The target was the molybdenum-pterin-binding protein MopB from Pseudomonadota.

Target sequence: MKSKVQFRLRIYRDESIAIGPGKIALLEAIAETGSISGAGRQLGMSYRRAWMLIDEMNRALASPAVNTATGGSHGGGTALTPVGEQLIKHYRAIESAARVAAAADISALTRLLAS

Starting minibinder sequence: DEEEYEGSSMTPLDLYKLGFEILYSDYPDDDTMIRLAKDKKGNKYIYVFKFDESKDRALVYKRIKL

The two are predicted to dock like this:
Amino acid sequence: MKSKVQFRLRIYRDESIAIGPGKIALLEAIAETGSISGAGRQLGMSYRRAWMLIDEMNRALASPAVNTATGGSHGGGTALTPVGEQLIKHYRAIESAARVAAAADISALTRLLAS
Amino acid sequence: DEEEYEGSSMTPLDLYKLGFEILYSDYPDDDTMIRLAKDKKGNKYIYVFKFDESKDRALVYKRIKL
């Protein structure tokens, strides 16, 4: 069985998490489903909670990560902005780089686990 | 305040497209979002949105110009 290792980076703005694994997962779910309700269902969170996270992200950023898309059933669905796409790209790139750079220490830690 | 249920399909996200600055947000109950917003000219408004999860939207319910 392979060990499962997660990096959970949190970038704070003041005392609030501006960028973190929950918000990145929400952005990915919005990209996959094209809707906030679909993303909430996929992640097991309430519609209100999904809107609160979107609001927190958009307010923490110089430009919004999520906005309305043209061509939806009501004249617009939900889509990532270029900022939202860059957030996912860089967050996952940081995870990947960290996993590579820390491989020896990860191995040392996992060798301490019970067999 | 004259803008009530007028066929506005404006969502909270459309405020960003229109260049509003969001000064304050609150979520007083399960289906309501309140925003204090300022337009490009400096006019301030309280927007009240109601969630409609079945249609994947929150729509303006009320606007109060300050």

All structures and binding effects described here were predicted by computation, not measured in a laboratory.

The first mutant swapped tyrosine 5 to phenylalanine, aspartate 26 to serine and arginine 57 to lysine in the binder, and was predicted to be on par with its parent, the starting design. Positions 5 and 26 had no stable target contact before or after. Residue 57 hydrogen-bonded to target Tyr47 through its backbone, which lysine could do as well as arginine. The swaps were not kept.

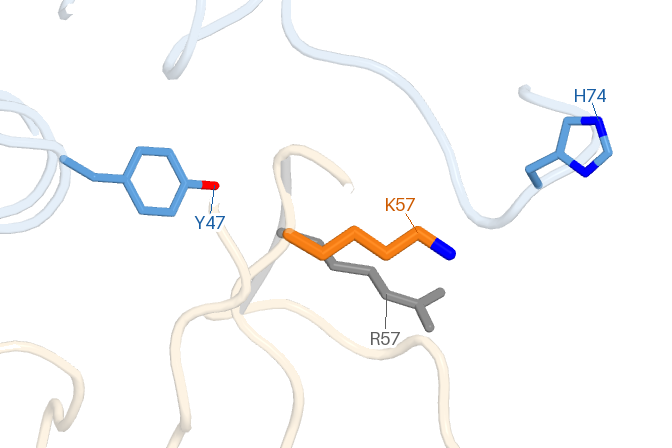
Arginine 57 to lysine near target Tyr47 and His74, with the old side chain gray, the new one orange and target residues blue. Dashes in these pictures mark polar contacts in a single prediction; the description keeps to bonds found in a majority of the models.

Swapping proline 12 to alanine, arginine 57 to lysine and valine 60 to proline improved predicted binding. Ala12, in the binder's helix, lay against target Trp51 as proline had, Lys57 kept the backbone bond, and position 60 made no lasting contact. Elsewhere, binder Tyr16 gained a hydrogen bond to target Asp55, and binder Tyr27 and Glu53 met target Arg48 and Ser37, respectively. Binder Lys17 lost contact with target Asn67 and the Thr68 backbone. The binder may have settled differently, though no single swap could be credited. This mutant became the parent.

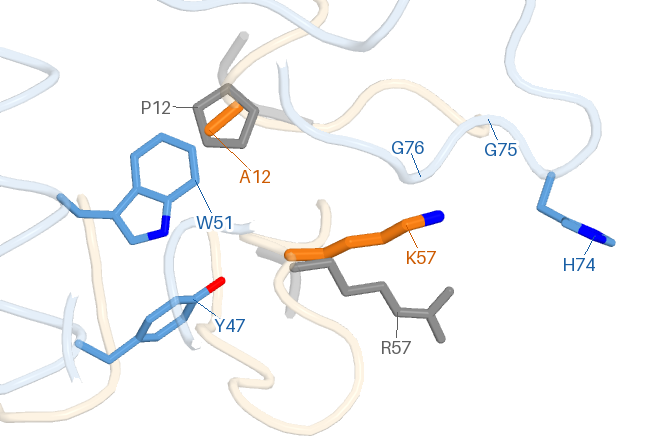
Arginine 57 to lysine and proline 12 to alanine, with target Tyr47, Trp51 and His74.

With glutamate 6 to lysine and aspartate 26 to serine, the binder was expected to rank alongside the parent. Neither position engaged the target, which may explain why altering their charge mattered little. Binder Lys17 regained contact with target Asn67, but the parent was retained.

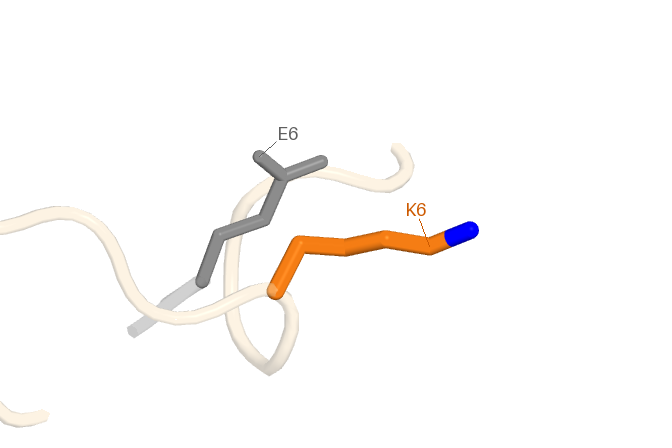
Glutamate 6 to lysine, with no target residue close enough to draw.

Tyrosine 5 to phenylalanine, glutamate 6 to lysine and serine 9 to threonine gave a mutant modelled as comparable to the parent. None of these residues near the binder's amino terminus touched the target consistently in either form, and the swaps were set aside.

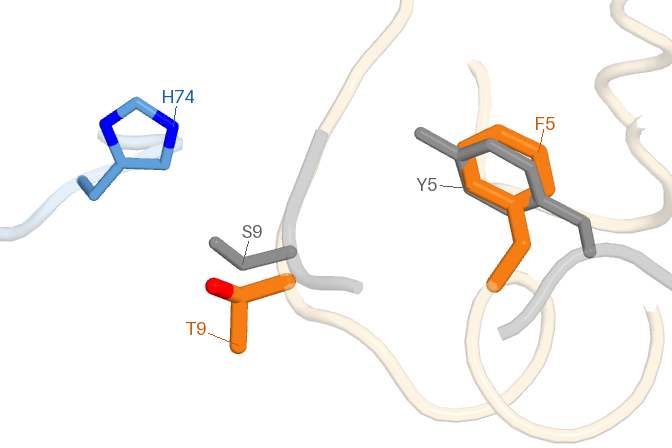
Serine 9 to threonine and tyrosine 5 to phenylalanine, with target His74.

When the binder took on alanine 12 to tyrosine and glutamate 53 to aspartate, the result was a large predicted loss of binding. Tyr12 still met target Trp51, but neighbouring binder Leu13 no longer did, suggesting that the bulky ring had crowded it out. Asp53, in a binder loop, stayed against target Tyr47 and formed hydrogen bonds to target Ser37. Those bonds did not rescue the pair, which was dropped.

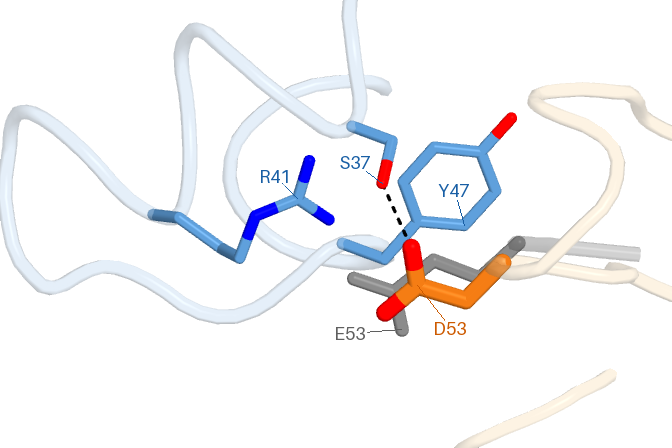
Glutamate 53 to aspartate, with target Ser37, Arg41 and Tyr47.

With glutamate 53 to histidine and alanine 58 to glycine, the binder ranked far below the parent in the predictions. In the parent, Glu53 had rested against target Ser37 and Tyr47, and Ala58 against target Trp51. The mutant could not be placed reliably, so its contacts were unknown. Histidine removed a negative charge, while glycine removed a methyl group and may have loosened its strand. Neither swap was kept.

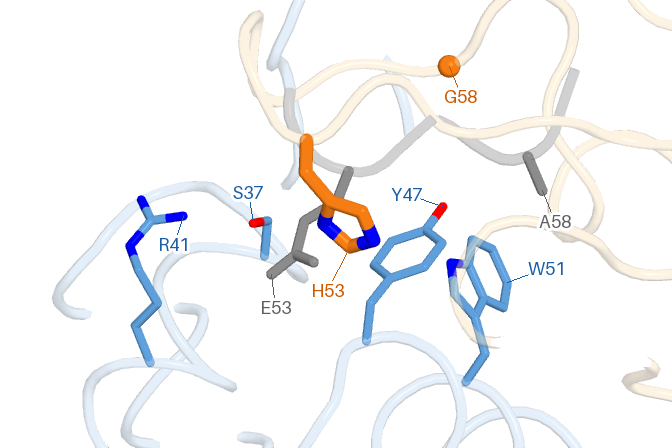
Glutamate 53 to histidine and alanine 58 to glycine, with target Ser37, Arg41, Tyr47 and Trp51.

Aspartate 26 to serine and arginine 35 to serine produced a better predicted binder than the parent. Binder position 26 remained without a stable contact, and position 35 gave up its salt bridge to target Asp55. Binder Tyr16 also lost its bond to that aspartate, and binder Tyr27 its packing against target Arg48 and Trp51. In exchange, binder Asp14 and Lys17 gained hydrogen bonds to target Thr68, and Lys17 met target Asn67. Removing the long arginine may have let the helix sit better against this target strand, although that swap was not tested alone. The mutant became the parent.

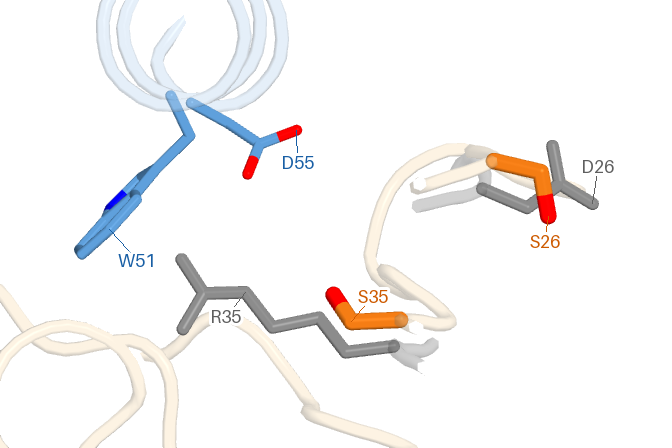
Arginine 35 to serine and aspartate 26 to serine, with target Trp51 and Asp55.

Introducing aspartate 52 to glutamate and glutamate 53 to lysine weakened computed binding. Binder residue 52 only grazed target Tyr47 in either form. Lys53 preserved the packing against target Ser37 and Tyr47 but lost glutamate's salt bridge to target Arg41, making the charge reversal a plausible cause. Binder Asp56 also lost its backbone bond to target Tyr47, while binder Met33 gained contact with target Trp51. The parent stood.

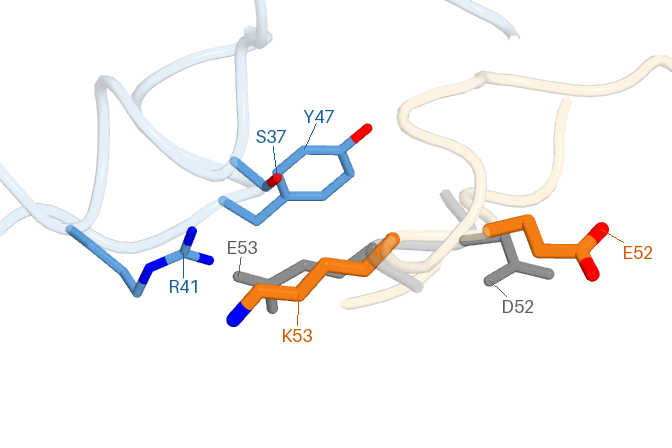
Glutamate 53 to lysine and aspartate 52 to glutamate, with target Ser37, Arg41 and Tyr47.

Carrying leucine 13 to phenylalanine, tyrosine 27 to glycine and phenylalanine 51 to valine, the binder was predicted to fall far below the parent. Phe13 kept contact with target Trp51 but traded target Asn67 and Thr68 for Ile36 and Ile54. Gly27 retained the backbone bond to target Arg48, losing tyrosine's packing against target Met52 and Asp55 and its hydrogen bond to the latter. Val51 reached only target Tyr47, whereas phenylalanine had also covered Arg48 and Trp51. Nearby contacts rearranged, but apparently could not replace the two lost rings. The mutant was discarded.

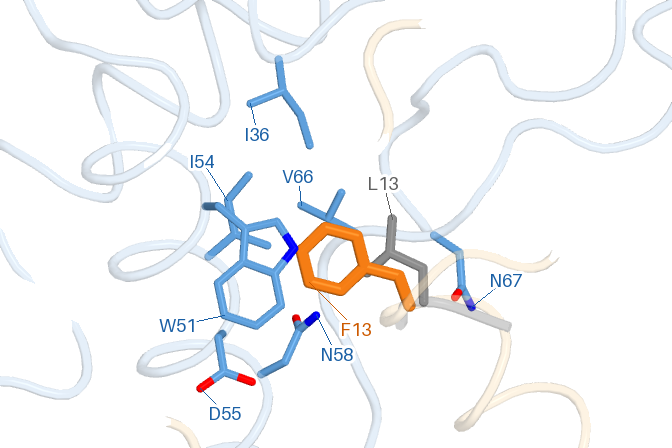
Leucine 13 to phenylalanine, with target residues including Ile36, Trp51, Ile54 and Asn67.

Glutamate 6 to lysine and serine 9 to threonine left the binder level with the parent in predicted binding. Both loop positions lacked persistent target contacts before and after, and the parent was unchanged.

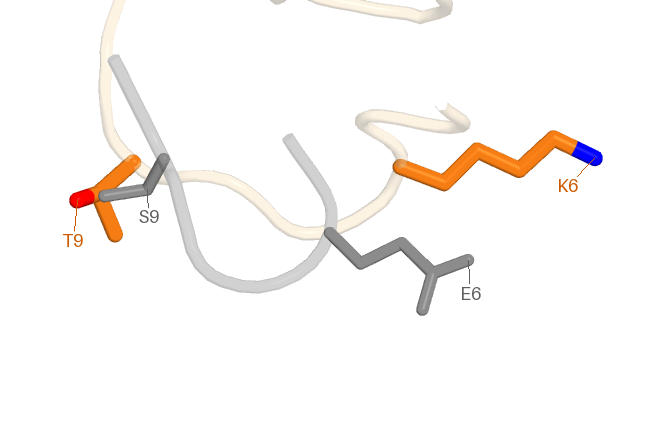
Glutamate 6 to lysine and serine 9 to threonine, with the old binder laid onto the new pose and no target residue near enough to draw.

Swapping leucine 23 to phenylalanine, phenylalanine 51 to tyrosine and aspartate 56 to glutamate caused a steep drop in modelled binding. No dependable pose emerged. In the parent, Leu23 had only brushed target Arg59, but Phe51 had covered target Tyr47, Arg48 and Trp51. Binder Asp56 had hydrogen-bonded to the backbone of target Ile36 and Ser37, and to target Tyr47 and Thr78. A longer acid or an added hydroxyl may have disturbed these close fits. The effects could not be separated, and all three swaps were dropped.

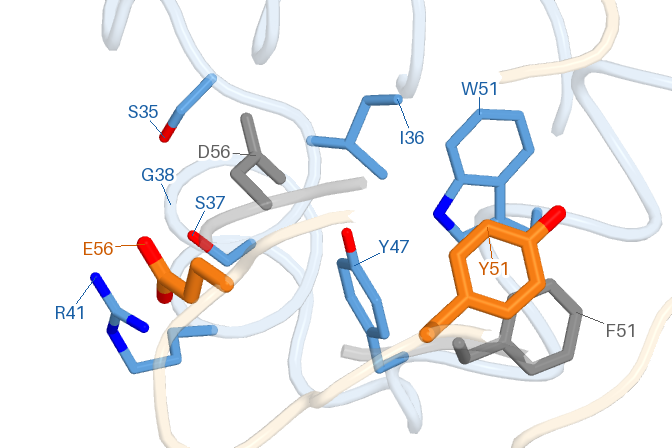
Aspartate 56 to glutamate and phenylalanine 51 to tyrosine, laid onto the parent's pose, with target residues including Ile36, Ser37, Tyr47 and Trp51.

With tyrosine 24 to phenylalanine and tyrosine 27 to arginine, the binder was expected to rank far beneath the parent. Its position on the target became uncertain. Binder Tyr24 had scarcely reached target Arg59, whereas Tyr27 had lain against target Met52 and hydrogen-bonded to target Asp55. Arginine could in principle pair with that aspartate, but may have been a poor substitute for the ring's packing. The parent was retained.

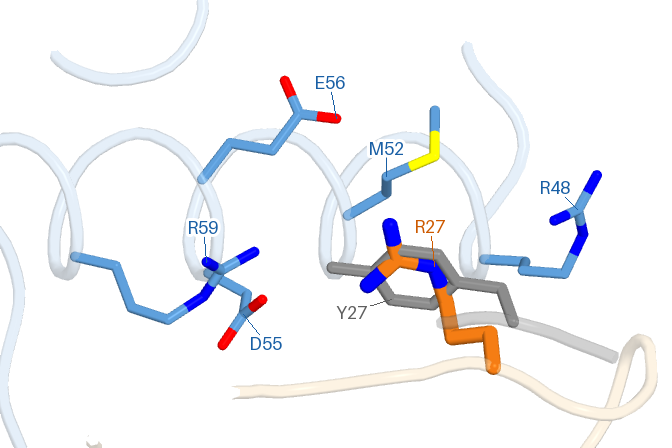
Tyrosine 27 to arginine, with target Arg48, Met52, Asp55, Glu56 and Arg59.

Leucine 23 to serine, methionine 33 to asparagine and phenylalanine 51 to alanine made a much poorer predicted binder. The parent's Leu23 had been marginal, but its Met33 had leaned on target Asp55 and its Phe51 on the helical surface around target Trp51. The mutant had no well-defined placement. Each swap removed nonpolar bulk from a strand, so both the interface and the fold may have suffered. None was carried forward.

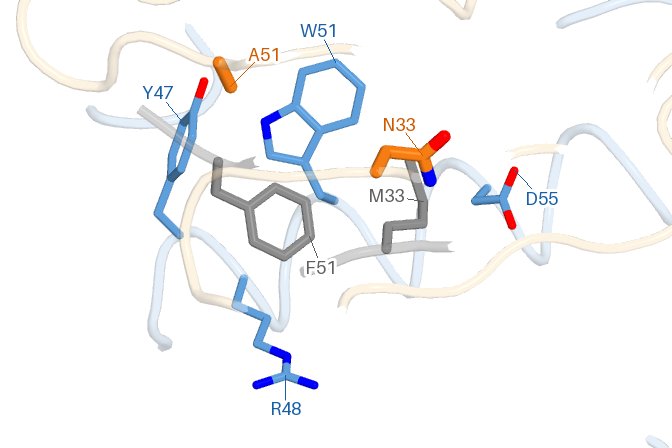
Phenylalanine 51 to alanine and methionine 33 to asparagine, with target Tyr47, Arg48, Trp51 and Asp55.

When the binder took on alanine 12 to glutamate, aspartate 14 to asparagine and leucine 23 to isoleucine, predicted binding declined. Asn14 preserved the hydrogen bond to target Thr68, and Ile23 skimmed target Arg59 as leucine had. Glu12 still met target Trp51 but brought a negative charge close to target Asp55. Repulsion was the likeliest explanation, apparently outweighing a new contact between binder Met33 and target Trp51. The mutant was set aside.

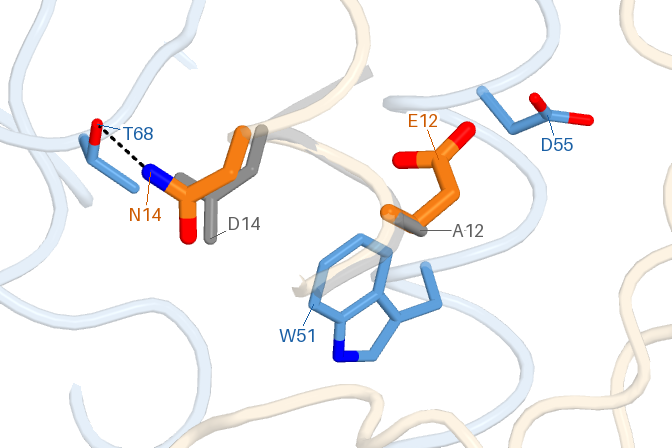
Aspartate 14 to asparagine and alanine 12 to glutamate, with target Trp51, Asp55 and Thr68.

With tyrosine 16 to glutamate and tyrosine 24 to phenylalanine, the binder's computed standing was far below the parent's. Binder Tyr16 had packed against target Asn58 and Pro64, which Glu16 hardly reached. Position 24 remained at the fringe of target Arg59, and binder Asp56 lost its backbone bond to target Tyr47. Losing the broad ring at position 16 probably mattered most, though the swaps were not separated. The parent stood.

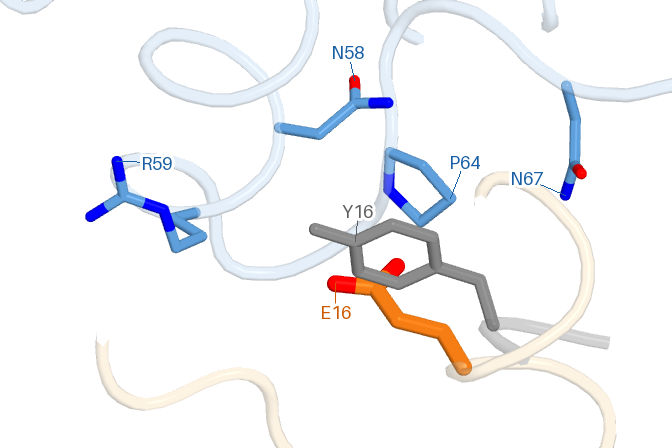
Tyrosine 16 to glutamate, with target Asn58, Arg59, Pro64 and Asn67.

Tyrosine 5 to phenylalanine and serine 9 to threonine yielded a binder predicted to surpass the parent. Neither position held a stable target contact before or after, so the contacts did not explain the gain. The same pair had shown no benefit on an earlier parent when combined with glutamate 6 to lysine. Both swaps were kept.

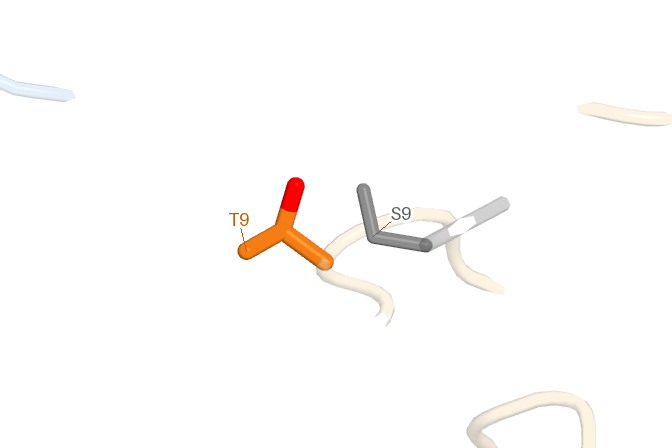
Serine 9 to threonine, with no target residue close enough to draw.

This mutant was the best design overall, and was predicted to bind far better than the start. It carried tyrosine 5 to phenylalanine, serine 9 to threonine, proline 12 to alanine, aspartate 26 to serine, arginine 35 to serine, arginine 57 to lysine and valine 60 to proline.

Final sequence: DEEEFEGSTMTALDLYKLGFEILYSSYPDDDTMISLAKDKKGNKYIYVFKFDESKDKALPYKRIKL

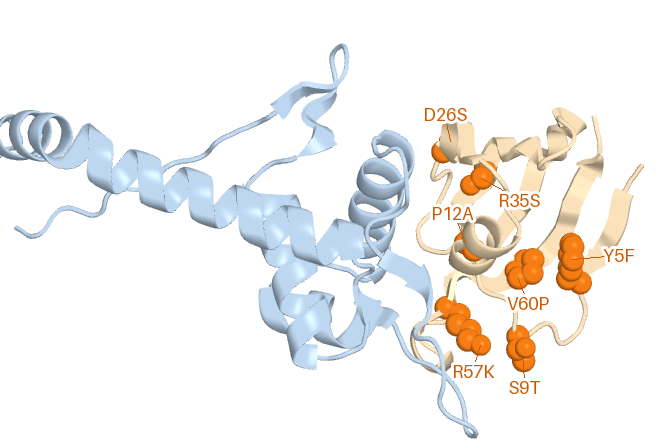
The final complex, with the target pale blue, the binder pale orange and side chains that differ from the start as orange spheres.

The predictions favored aromatic side chains at three binder positions: Phe51 against target Tyr47, Arg48 and Trp51; Tyr27 against target Met52 and Asp55; and Tyr16 against target Asn58 and Pro64. Around target Trp51 they favored modest nonpolar residues, namely binder Ala12, Leu13 and Ala58. Hydrogen bonds framed this packing, from binder Asp56 to the backbone of target Ile36 and Ser37, from binder Ser25 to target Asp55, and from binder Asp14 and Lys17 to target Thr68. Glutamate was preferred at binder position 53, near target Arg41, although their salt bridge did not appear in every model.

Because the swaps came in groups, these preferences remained inferences. The disfavored mutants altered the three aromatic residues, put a bulky or acidic side chain at binder position 12, or replaced binder Glu53 or Asp56. The favored ones preserved those anchors and changed the residues around them, even at the cost of a salt bridge.